# Recognizing a helical surface: a nanobody against ribonuclease VapC

A surface of helices and loops poses a mixed chemical problem: its nonpolar side chains invite burial, but any charge or backbone carbonyl covered along with them loses its water and needs a new partner. Here that surface belonged to ribonuclease VapC from the Terrabacteria group, and the binder was a nanobody. Every structure and outcome below was computed, and no binding was measured.

Target sequence: MTYLFDTDRAADWLNGRADARQLVTRLLPTGIAISAVSYAEIVEGILGGRDPAREEEGFQTFLRAIPVLGIDAAIARRTGELRLDLRRRGLGVNHRALDLFVAATALEHGLTLVTRNTRHYRDVPGLTLYQDA

Starting nanobody: QVKLEESGGGSVQAGGSLRLSCAASGHTSNTVVMGWFRQVPGKEREGVARIYISNSNTWYADSVRDRFTISQDNAKNTVYLQMNSLKLEDTAIYYCTLVLFDYSNGGELYDVWGQGTQVTVSS

Here is the predicted structure of the unmutated complex.
């Protein structure tokens, strides 16, 4: 079992939150990845943050253990399928367009998504969300 | 105090094979992942392969998938990279990496790098 961290959980670790460090300690030994979407959002936060050089160094250490999963044709196709499914059910897609790429990344790789923002994902079929015991 | 020693690099013709080895010594008990990065001069280092020590889960860059295989020998604290069907673009310095938890620092991640070994693929 391998986990996909959403931007919020990865950022919590990078910001030094004790609960995020405990979560990574528990989950990293079986494998954690981030999506290309989260990579971009983390870079935006680092470059706009209070100490970009220090935050970049922390991010580079994180990336030694935690790979970035790109968006290929299979993920892009699954994102299109998810968007159509949600639209046919009368649900919004444009406000969470990037989250649907994250969801498609998790589905294509068979990963459990680790996020605080469960409301954007609970209607995505087949997606497993990490439940903190 | 963790040290990494790479071996097995060298020159080979395109289509050939090489096997890299990385032996870890020192205080390695909290290791979570070992792997390989590579660097072509003038470019950023890129991840090649990772192995998660507890369950042998692996990750490969798309450019090497199905050609490279990472494996571990836990008794020797050693990981191997079998590189088959080598291409000109595989020419780089290959660095072994090791990541562990530093519990004295709140469970922060700490990475260690080897000195690097040259792999040269010629036509």
């Amino acid at each position: 079992m391998t986990y996909l961290f959403d931007t919020d959980r990865a950022a919590d670790w990078l910001n030094g939150r004790a609960d995020a460090r405990q979560l990574v300690t528990r989950l990293l030994p079986t494998g954690i990845a981030i999506s290309a979407v989260s990579y971009a959002e983390i870079v935006e936060g680092i470059l706009g943050g209070r100490d970009p050089a220090r935050e970049e160094e922390g991010f580079q250490t994180f990336l030694r253990a935690i790979p970035v999963l790109g968006i290929d044709a299979a993920i892009a196709r699954r994102t299109g399928e998810l968007r159509l499914d949600l639209r046919r059910r009368g649900l919004g897609v444009n406000h969470r367009a990037l989250d649907l790429f994250v969801a498609a990344t998790a589905l294509e790789h068979g990963l459990t998504l680790v996020t605080r923002n469960t409301r954007h994902y609970r209607d995505v079929p087949g997606l497993t969300l990490y439940q903190d015991a | 105090q963790v040290k990494l020693e790479e071996s097995g690099g060298g020159s080979v013709q395109a289509g050939g094979s090489l096997r890299l080895s990385c032996a870890a010594s020192g205080h390695t008990s909290n290791t979570v992942v070992m792997g390989w990065f590579r660097q072509v001069p003038g470019k950023e280092r890129e991840g090649v392969a990772r192995i998660y020590i507890s369950n042998s889960n692996t990750w490969y860059a798309d450019s090497v998938r199905d050609r490279f295989t990472i494996s571990q020998d836990n008794a020797k604290n050693t990981v191997y990279l079998q590189m088959n069907s080598l291409k000109l673009e595989d020419t780089a310095i290959y660095y072994c990496t090791l990541v562990l938890f530093d519990y004295s620092n709140g469970g922060e991640l700490y990475d260690v790098w080897g000195q690097g070994t040259q792999v040269t693929v010629s036509s």

Residues were numbered sequentially along each chain, without an antibody numbering scheme. At the outset, the nanobody's CDR2 loop lay against target residues 29–31 and 63–67, while CDR3 reached from target Trp13 and Arg21 to Arg64. All substitutions were made in the nanobody, and each round was compared with the reference, the best design up to that point.

## Round 1

Serine 54 to phenylalanine and asparagine 55 to tyrosine, both in CDR2, underperformed in silico. Ser54 had hydrogen-bonded to the backbone of target Pro29, whereas phenylalanine could only rest against Pro29 and Leu28. Tyr55 left target Thr30 for Met1 and Gly31, and the pose shifted. Two rings may have been too bulky here.

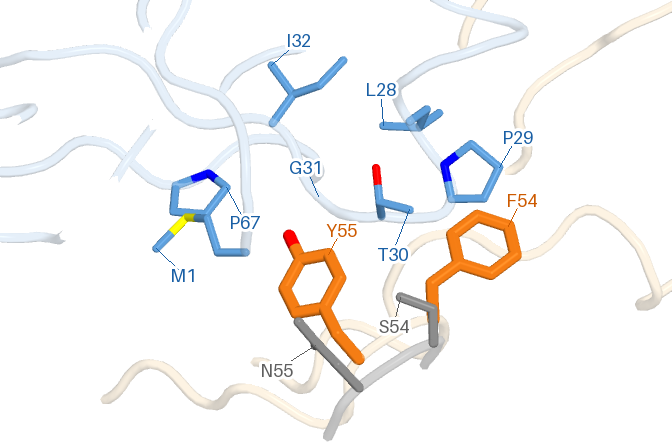
Phe54 and Tyr55 near target Met1 and Leu28–Gly31, with the old binder overlaid on the new pose (old side chains gray, new ones orange, target residues blue). Only one of the repeated predictions is pictured each time, with dashes for its possible hydrogen bonds; the text follows the consensus of the predictions, so the two can differ.

## Round 2

Glycine 107 to proline, in CDR3, was computed to be favorable and became the reference. Glycine had only grazed target Thr25, but proline lay against target Arg21 and hydrogen-bonded to it through its backbone. Its ring probably also stiffened the loop, lowering the expected entropic cost of binding.

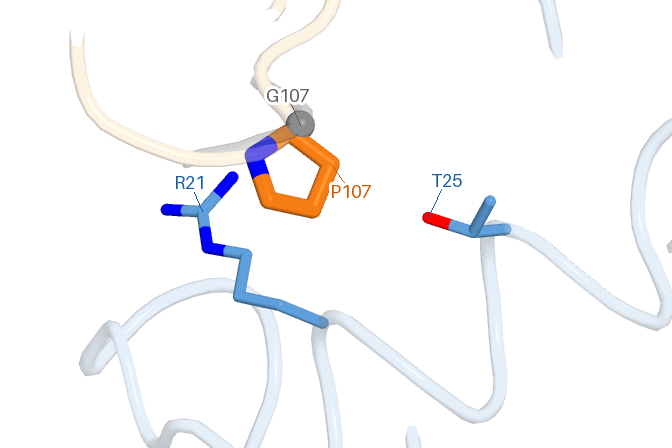
Glycine 107 to proline, beside target Arg21 and Thr25.

## Round 3

Combining glutamate 108 to tyrosine with aspartate 111 to glutamate, both in CDR3, underperformed severely in silico. Tyr108 turned a marginal contact with target Arg21 into packing and a hydrogen bond, and Glu111 kept the salt bridge to target Arg64. These contacts did not explain the loss.

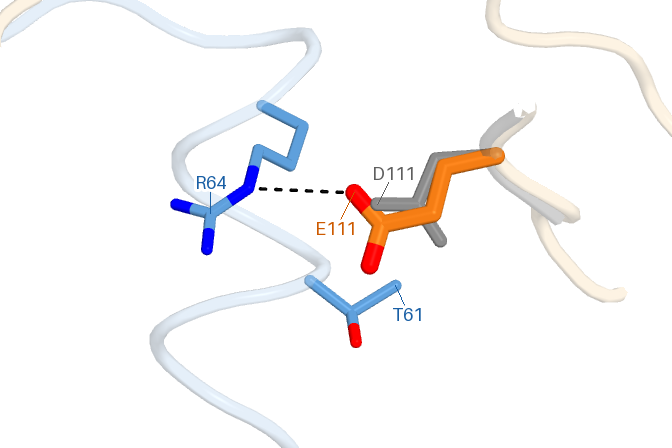
Aspartate 111 to glutamate, beside target Thr61 and Arg64.

## Round 4

On its own, asparagine 55 to tyrosine was computed to be strongly unfavorable. The ring kept asparagine's contact with target Thr30 and added Met1 and Gly31, but the pose shifted and binder Arg50 lost its hold on target Leu63 and Pro67. The larger side chain apparently fitted only by displacing the binder.

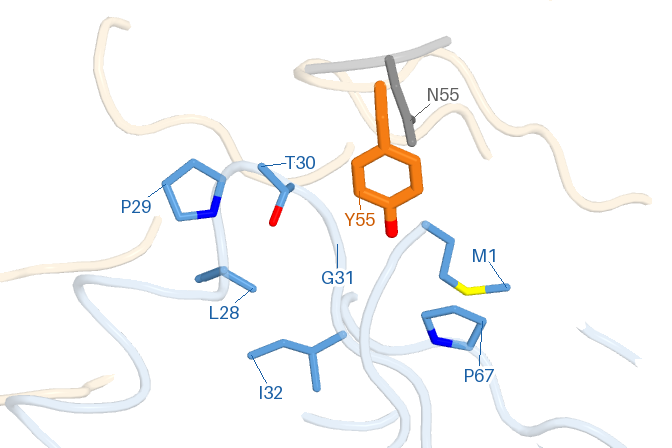
Asparagine 55 to tyrosine near target Met1, Thr30 and Gly31, with the old binder overlaid on the new pose.

## Round 5

Valine 99 to isoleucine and aspartate 111 to glutamate, both in CDR3, underperformed the reference in silico. Valine had touched target Arg64 and Ala65, while isoleucine met only Ala65. Glu111 again preserved its salt bridge. Each side chain had grown by one carbon, perhaps crowding the space around target Arg64.

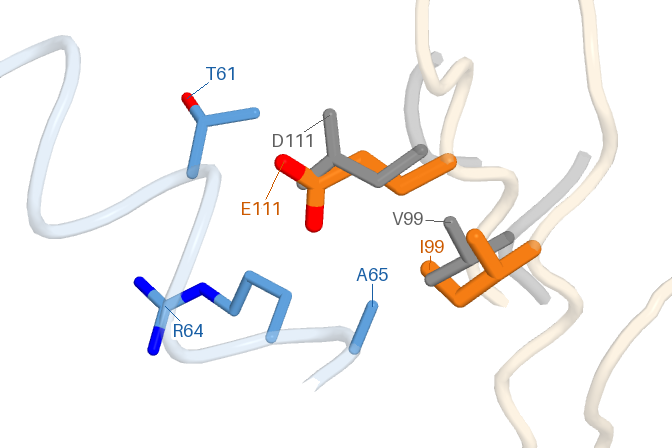
Ile99 and Glu111, with target Thr61, Arg64 and Ala65.

## Round 6

Glycine 106 to tyrosine with glutamate 108 to tyrosine outperformed the reference in silico, and both were carried forward. Previously without a steady partner, position 106 now lay against target Leu14, Arg54 and Gly58 and hydrogen-bonded to the Leu14 backbone. Tyr108 covered target Trp13 and Arg21, and binder Pro107 gained target Gly58 and Thr61. Tyrosine's flat ring and polar tip plausibly suited this mixed patch, though the credit could not be divided.

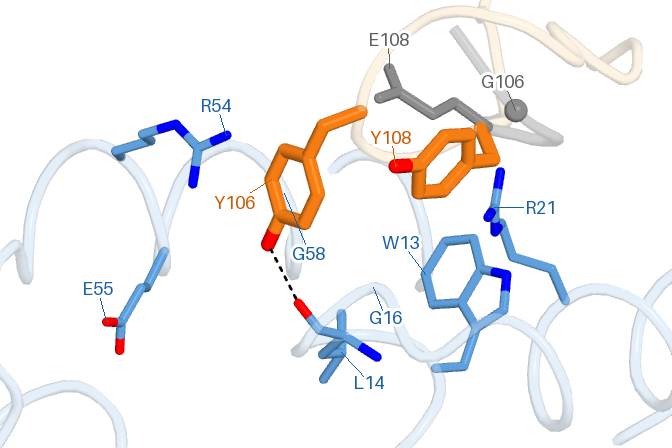
Tyr106 and Tyr108 among target Trp13, Leu14, Arg21, Arg54 and Gly58, with the old binder overlaid on the new pose.

## Round 7

A pair of CDR3 substitutions, leucine 109 to threonine and tyrosine 110 to phenylalanine, was computed to be highly unfavorable. Leucine had nestled against target Trp13 and Leu28, but the shorter, more polar threonine met Thr61 instead. Position 110 only brushed target Thr61 in either form, making the lost hydrophobic packing the likelier cause.

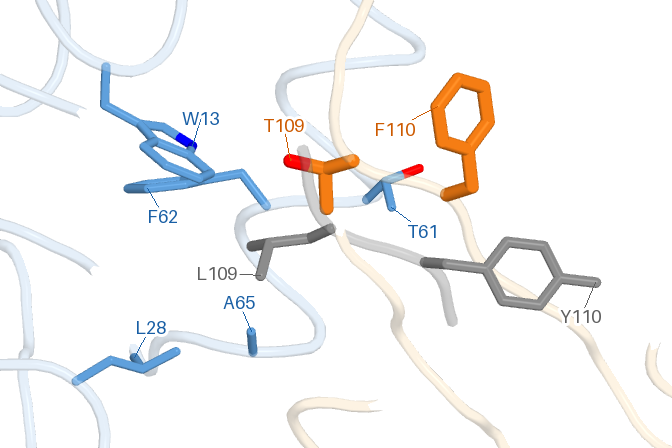
Thr109 and Phe110, with target Trp13, Leu28 and Thr61.

## Round 8

Tyrosine 106 to alanine with aspartate 111 to serine performed about level with the reference in silico and was not retained. Alanine merely skimmed target residues 13–16, and serine replaced the salt bridge to target Arg64 with a hydrogen bond. Binder Tyr103 gained contacts with target Arg21 and Thr25, possibly compensating. Neither the ring nor the charge appeared indispensable.

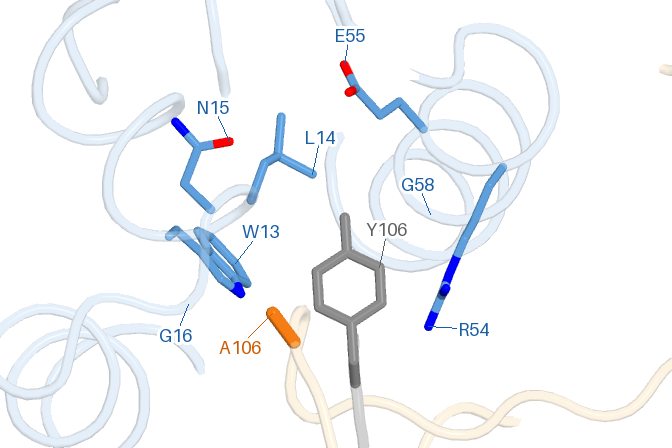
Tyrosine 106 to alanine, near target Trp13–Gly16, Arg54 and Gly58.

## Round 9

Tyrosine 52 to histidine, in CDR2, together with aspartate 111 to glutamate, underperformed by a wide margin in silico. No reliable pose emerged, so the new contacts were unknown. Tyr52 had spanned target Met1, Thr30 and Gly31 and hydrogen-bonded to the Ala65 backbone. Histidine may have been too short for this, although Glu111 could also have contributed.

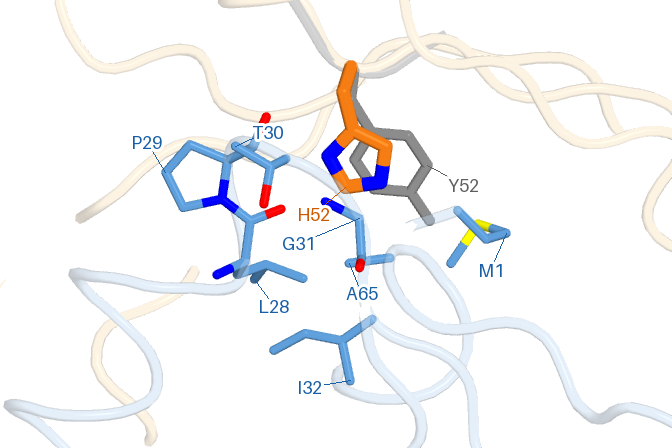
Tyrosine 52 to histidine near target Met1, Thr30, Gly31 and Ala65, with the variant overlaid on the earlier design's pose.

## Round 10

Valine 32 to aspartate, in CDR1, and serine 54 to threonine were computed to be very unfavorable together. Valine's packing against target Leu28 and Pro29 vanished, consistent with a carboxylate's poor fit beside hydrocarbon. Threonine still touched target Pro29 but, despite its hydroxyl, lost serine's hydrogen bond to that backbone.

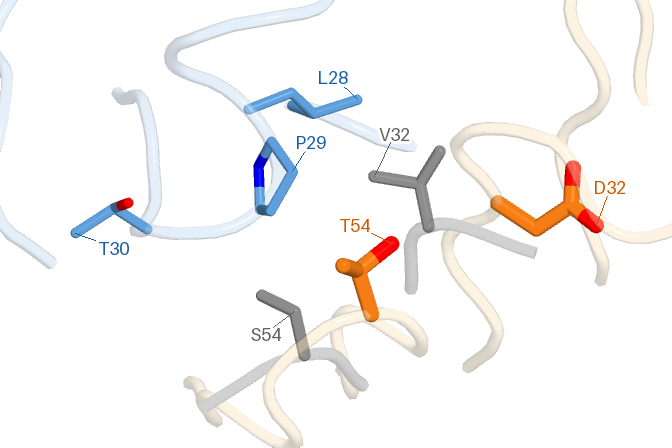
Asp32 and Thr54, beside target Leu28, Pro29 and Thr30.

## Round 11

With arginine 50 to leucine in CDR2 and tyrosine 103 to glutamate in CDR3, the design outperformed the reference in silico and replaced it. Leucine kept the contact with target Pro67 while giving up hydrogen bonds to the target's Leu63 and Arg64 backbones. Tyr103 had scarcely reached target Arg21 and Thr25, and glutamate found no steady partner. Lowering the binder's net charge may have suited this arginine-rich site, but neither substitution was tested alone.

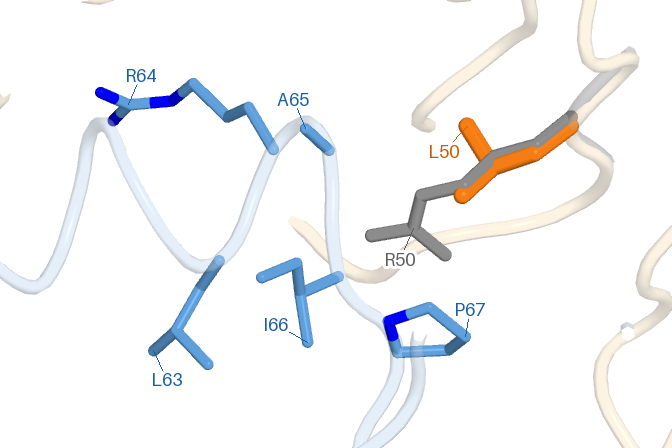
Arginine 50 to leucine, beside target Leu63–Pro67.

## Round 12

Tyrosine 52 to isoleucine was computed to be strongly unfavorable. Isoleucine still touched target Met1, Thr30 and Gly31 but could not hydrogen-bond to the Ala65 backbone, and binder Ser54 and Asn55 lost packing on target Pro29 and Thr30. Hydrophobic contact alone seemed insufficient without tyrosine's reach and hydroxyl.

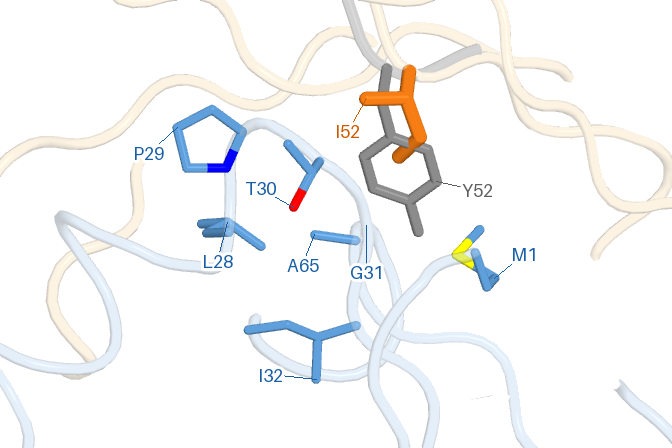
Tyrosine 52 to isoleucine, among target Met1, Thr30, Gly31 and Ala65.

## Round 13

Tyrosine 52 to glutamate plus tyrosine 106 to aspartate greatly underperformed in silico. The complex could not be modelled with confidence. Both tyrosines had hydrogen-bonded to the target backbone, at Ala65 and Leu14 respectively. Carboxylates cannot normally donate such bonds and are costly to bury, so either could have been responsible.

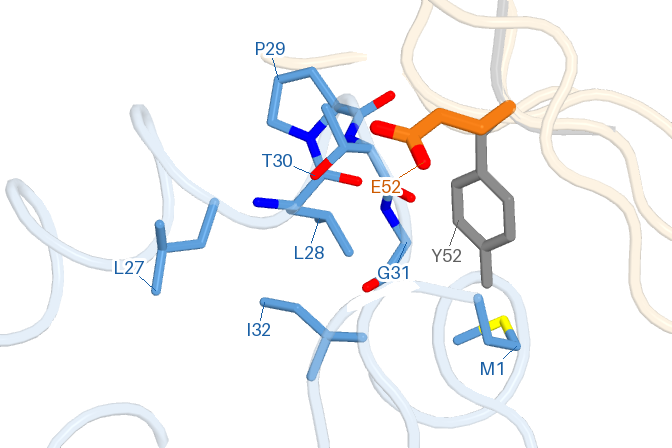
Tyrosine 52 to glutamate near target Met1 and Leu27–Ile32, with the variant overlaid on the earlier design's pose.

## Round 14

The single substitution proline 107 to isoleucine was computed to be highly unfavorable. Proline had by then settled against target Leu14, Gly58 and Thr61, with its backbone hydrogen-bonded to Trp13. Isoleucine made no lasting contact, and binder Tyr106 and Phe101 also lost interactions. This suggested that proline had been shaping the whole loop.

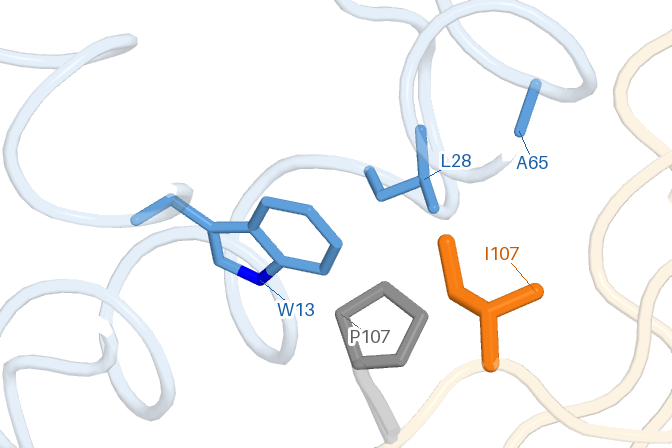
Proline 107 to isoleucine with target Trp13, Leu28 and Ala65, the old binder overlaid on the new pose.

## Round 15

Tyrosine 106 to glycine underperformed in silico. The contacts with target Leu14, Arg54 and Gly58 disappeared, and binder Pro107 lost its hold on target Trp13 and Leu14. Since alanine had been tolerated in round 8, albeit alongside another substitution, glycine's flexibility may have mattered as much as the missing ring.

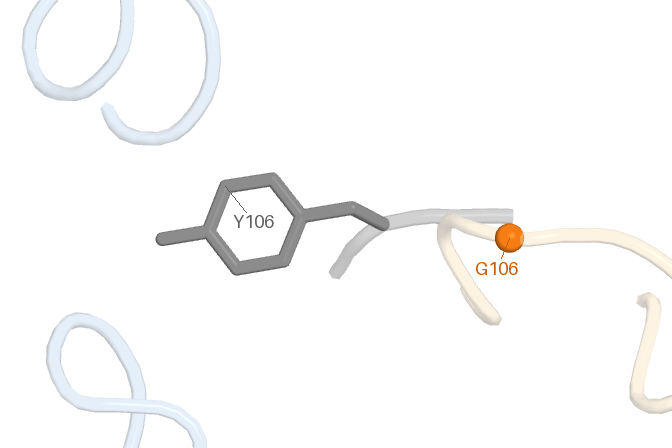
Tyrosine 106 to glycine, with the old binder overlaid on the new pose and no target residue close enough to be drawn.

## Round 16

Leucine 50 to glycine with serine 54 to arginine underperformed heavily in silico. Glycine abandoned target Pro67, which both arginine and leucine had covered. Arg54 on the binder still touched target Pro29 but, like phenylalanine and threonine before it, lacked serine's hydrogen bond. Either loss could have loosened CDR2.

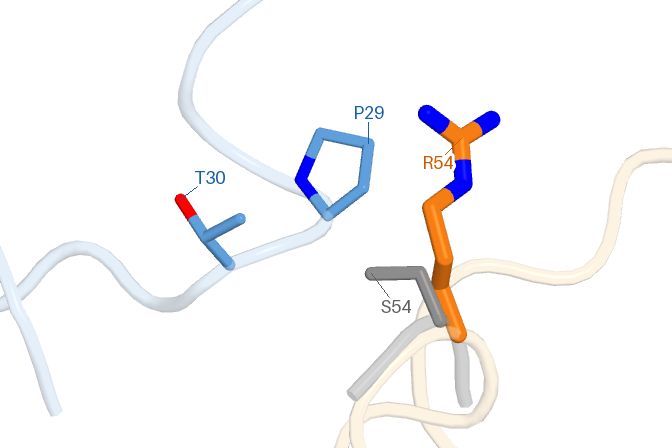
Serine 54 to arginine, beside target Pro29 and Thr30.

## Round 17

Asparagine 57 to tyrosine, in CDR2, was computed to be sharply unfavorable. The amide had hydrogen-bonded to target Thr2 and the Thr30 backbone. The ring instead lay against target Met1 and Pro67, and binder Leu50 lost its contact with Pro67. The new packing apparently did not repay the polar bonds it replaced.

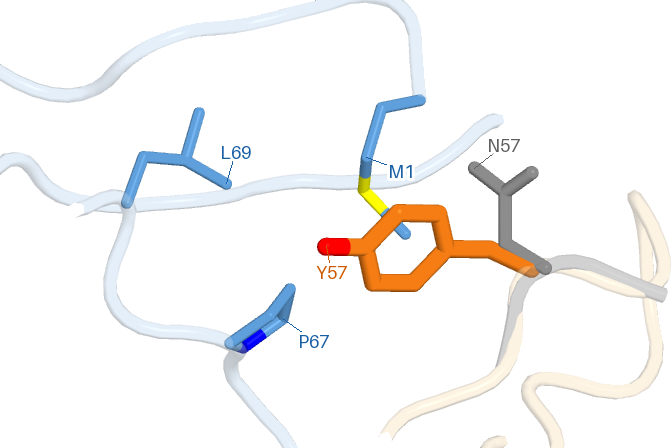
Asparagine 57 to tyrosine near target Met1, Pro67 and Leu69, with the old binder overlaid on the new pose.

## Round 18

Valine 32 to proline combined with leucine 109 to serine underperformed badly in silico. Proline kept valine's contact with target Leu28 and added Pro29, but serine left target Trp13 and only grazed Thr61. Binder Val99 also parted from target Arg64 and Ala65. As in round 7, a small polar residue at 109 was the likelier, though unproven, cause.

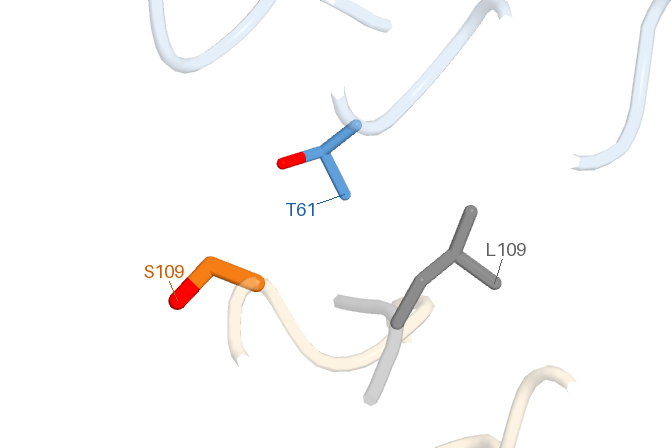
Leucine 109 to serine near target Thr61, with the old binder overlaid on the new pose.

## The resulting design

The round 11 design remained the best. Carrying Leu50, Glu103, Tyr106, Pro107 and Tyr108, it far outperformed the starting nanobody in silico, and its interface was predicted with confidence.

Final nanobody: QVKLEESGGGSVQAGGSLRLSCAASGHTSNTVVMGWFRQVPGKEREGVALIYISNSNTWYADSVRDRFTISQDNAKNTVYLQMNSLKLEDTAIYYCTLVLFDESNYPYLYDVWGQGTQVTVSS

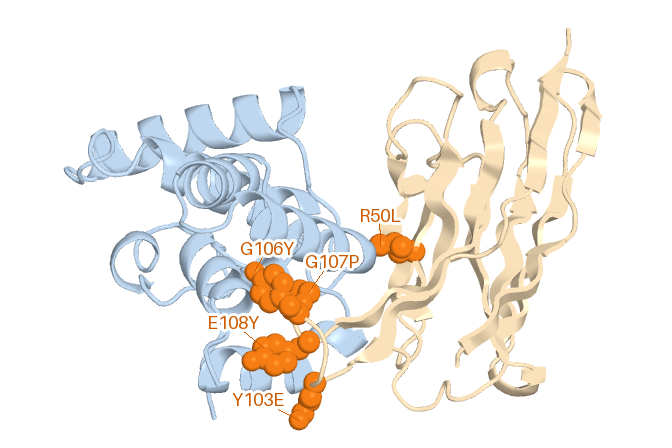
The whole final complex, with the target pale blue, the binder pale orange and side chains that differ from the start as orange spheres.

## What the target wanted from a binder

In CDR2, the predictions favored side chains matched to the target's backbone: Tyr52 reaching target Ala65, a small Ser54 at Pro29, and Asn57 between Thr2 and Thr30. Binder position 55 fared better as a compact asparagine, and leucine sufficed at 50 to cover target Pro67.

In CDR3, they favored a loop shaped by Pro107 and flanked by tyrosines facing target Leu14 and Arg21, although alanine appeared tolerable at 106. Nonpolar residues carried much of the remainder: Leu109 on target Trp13, Val32 on Leu28, and the untested Phe101 along Val24–Pro29. Binder Val99, Asp111, Phe37 and Trp113 surrounded target Arg64.

The predictions disfavored rings at binder positions 55 and 57, glycine at 106, and replacement of Tyr52 or Pro107. Judged only from paired substitutions, it also seemed best to avoid larger residues at 54, a charge at 32, small polar residues at 109 and glutamate at 111.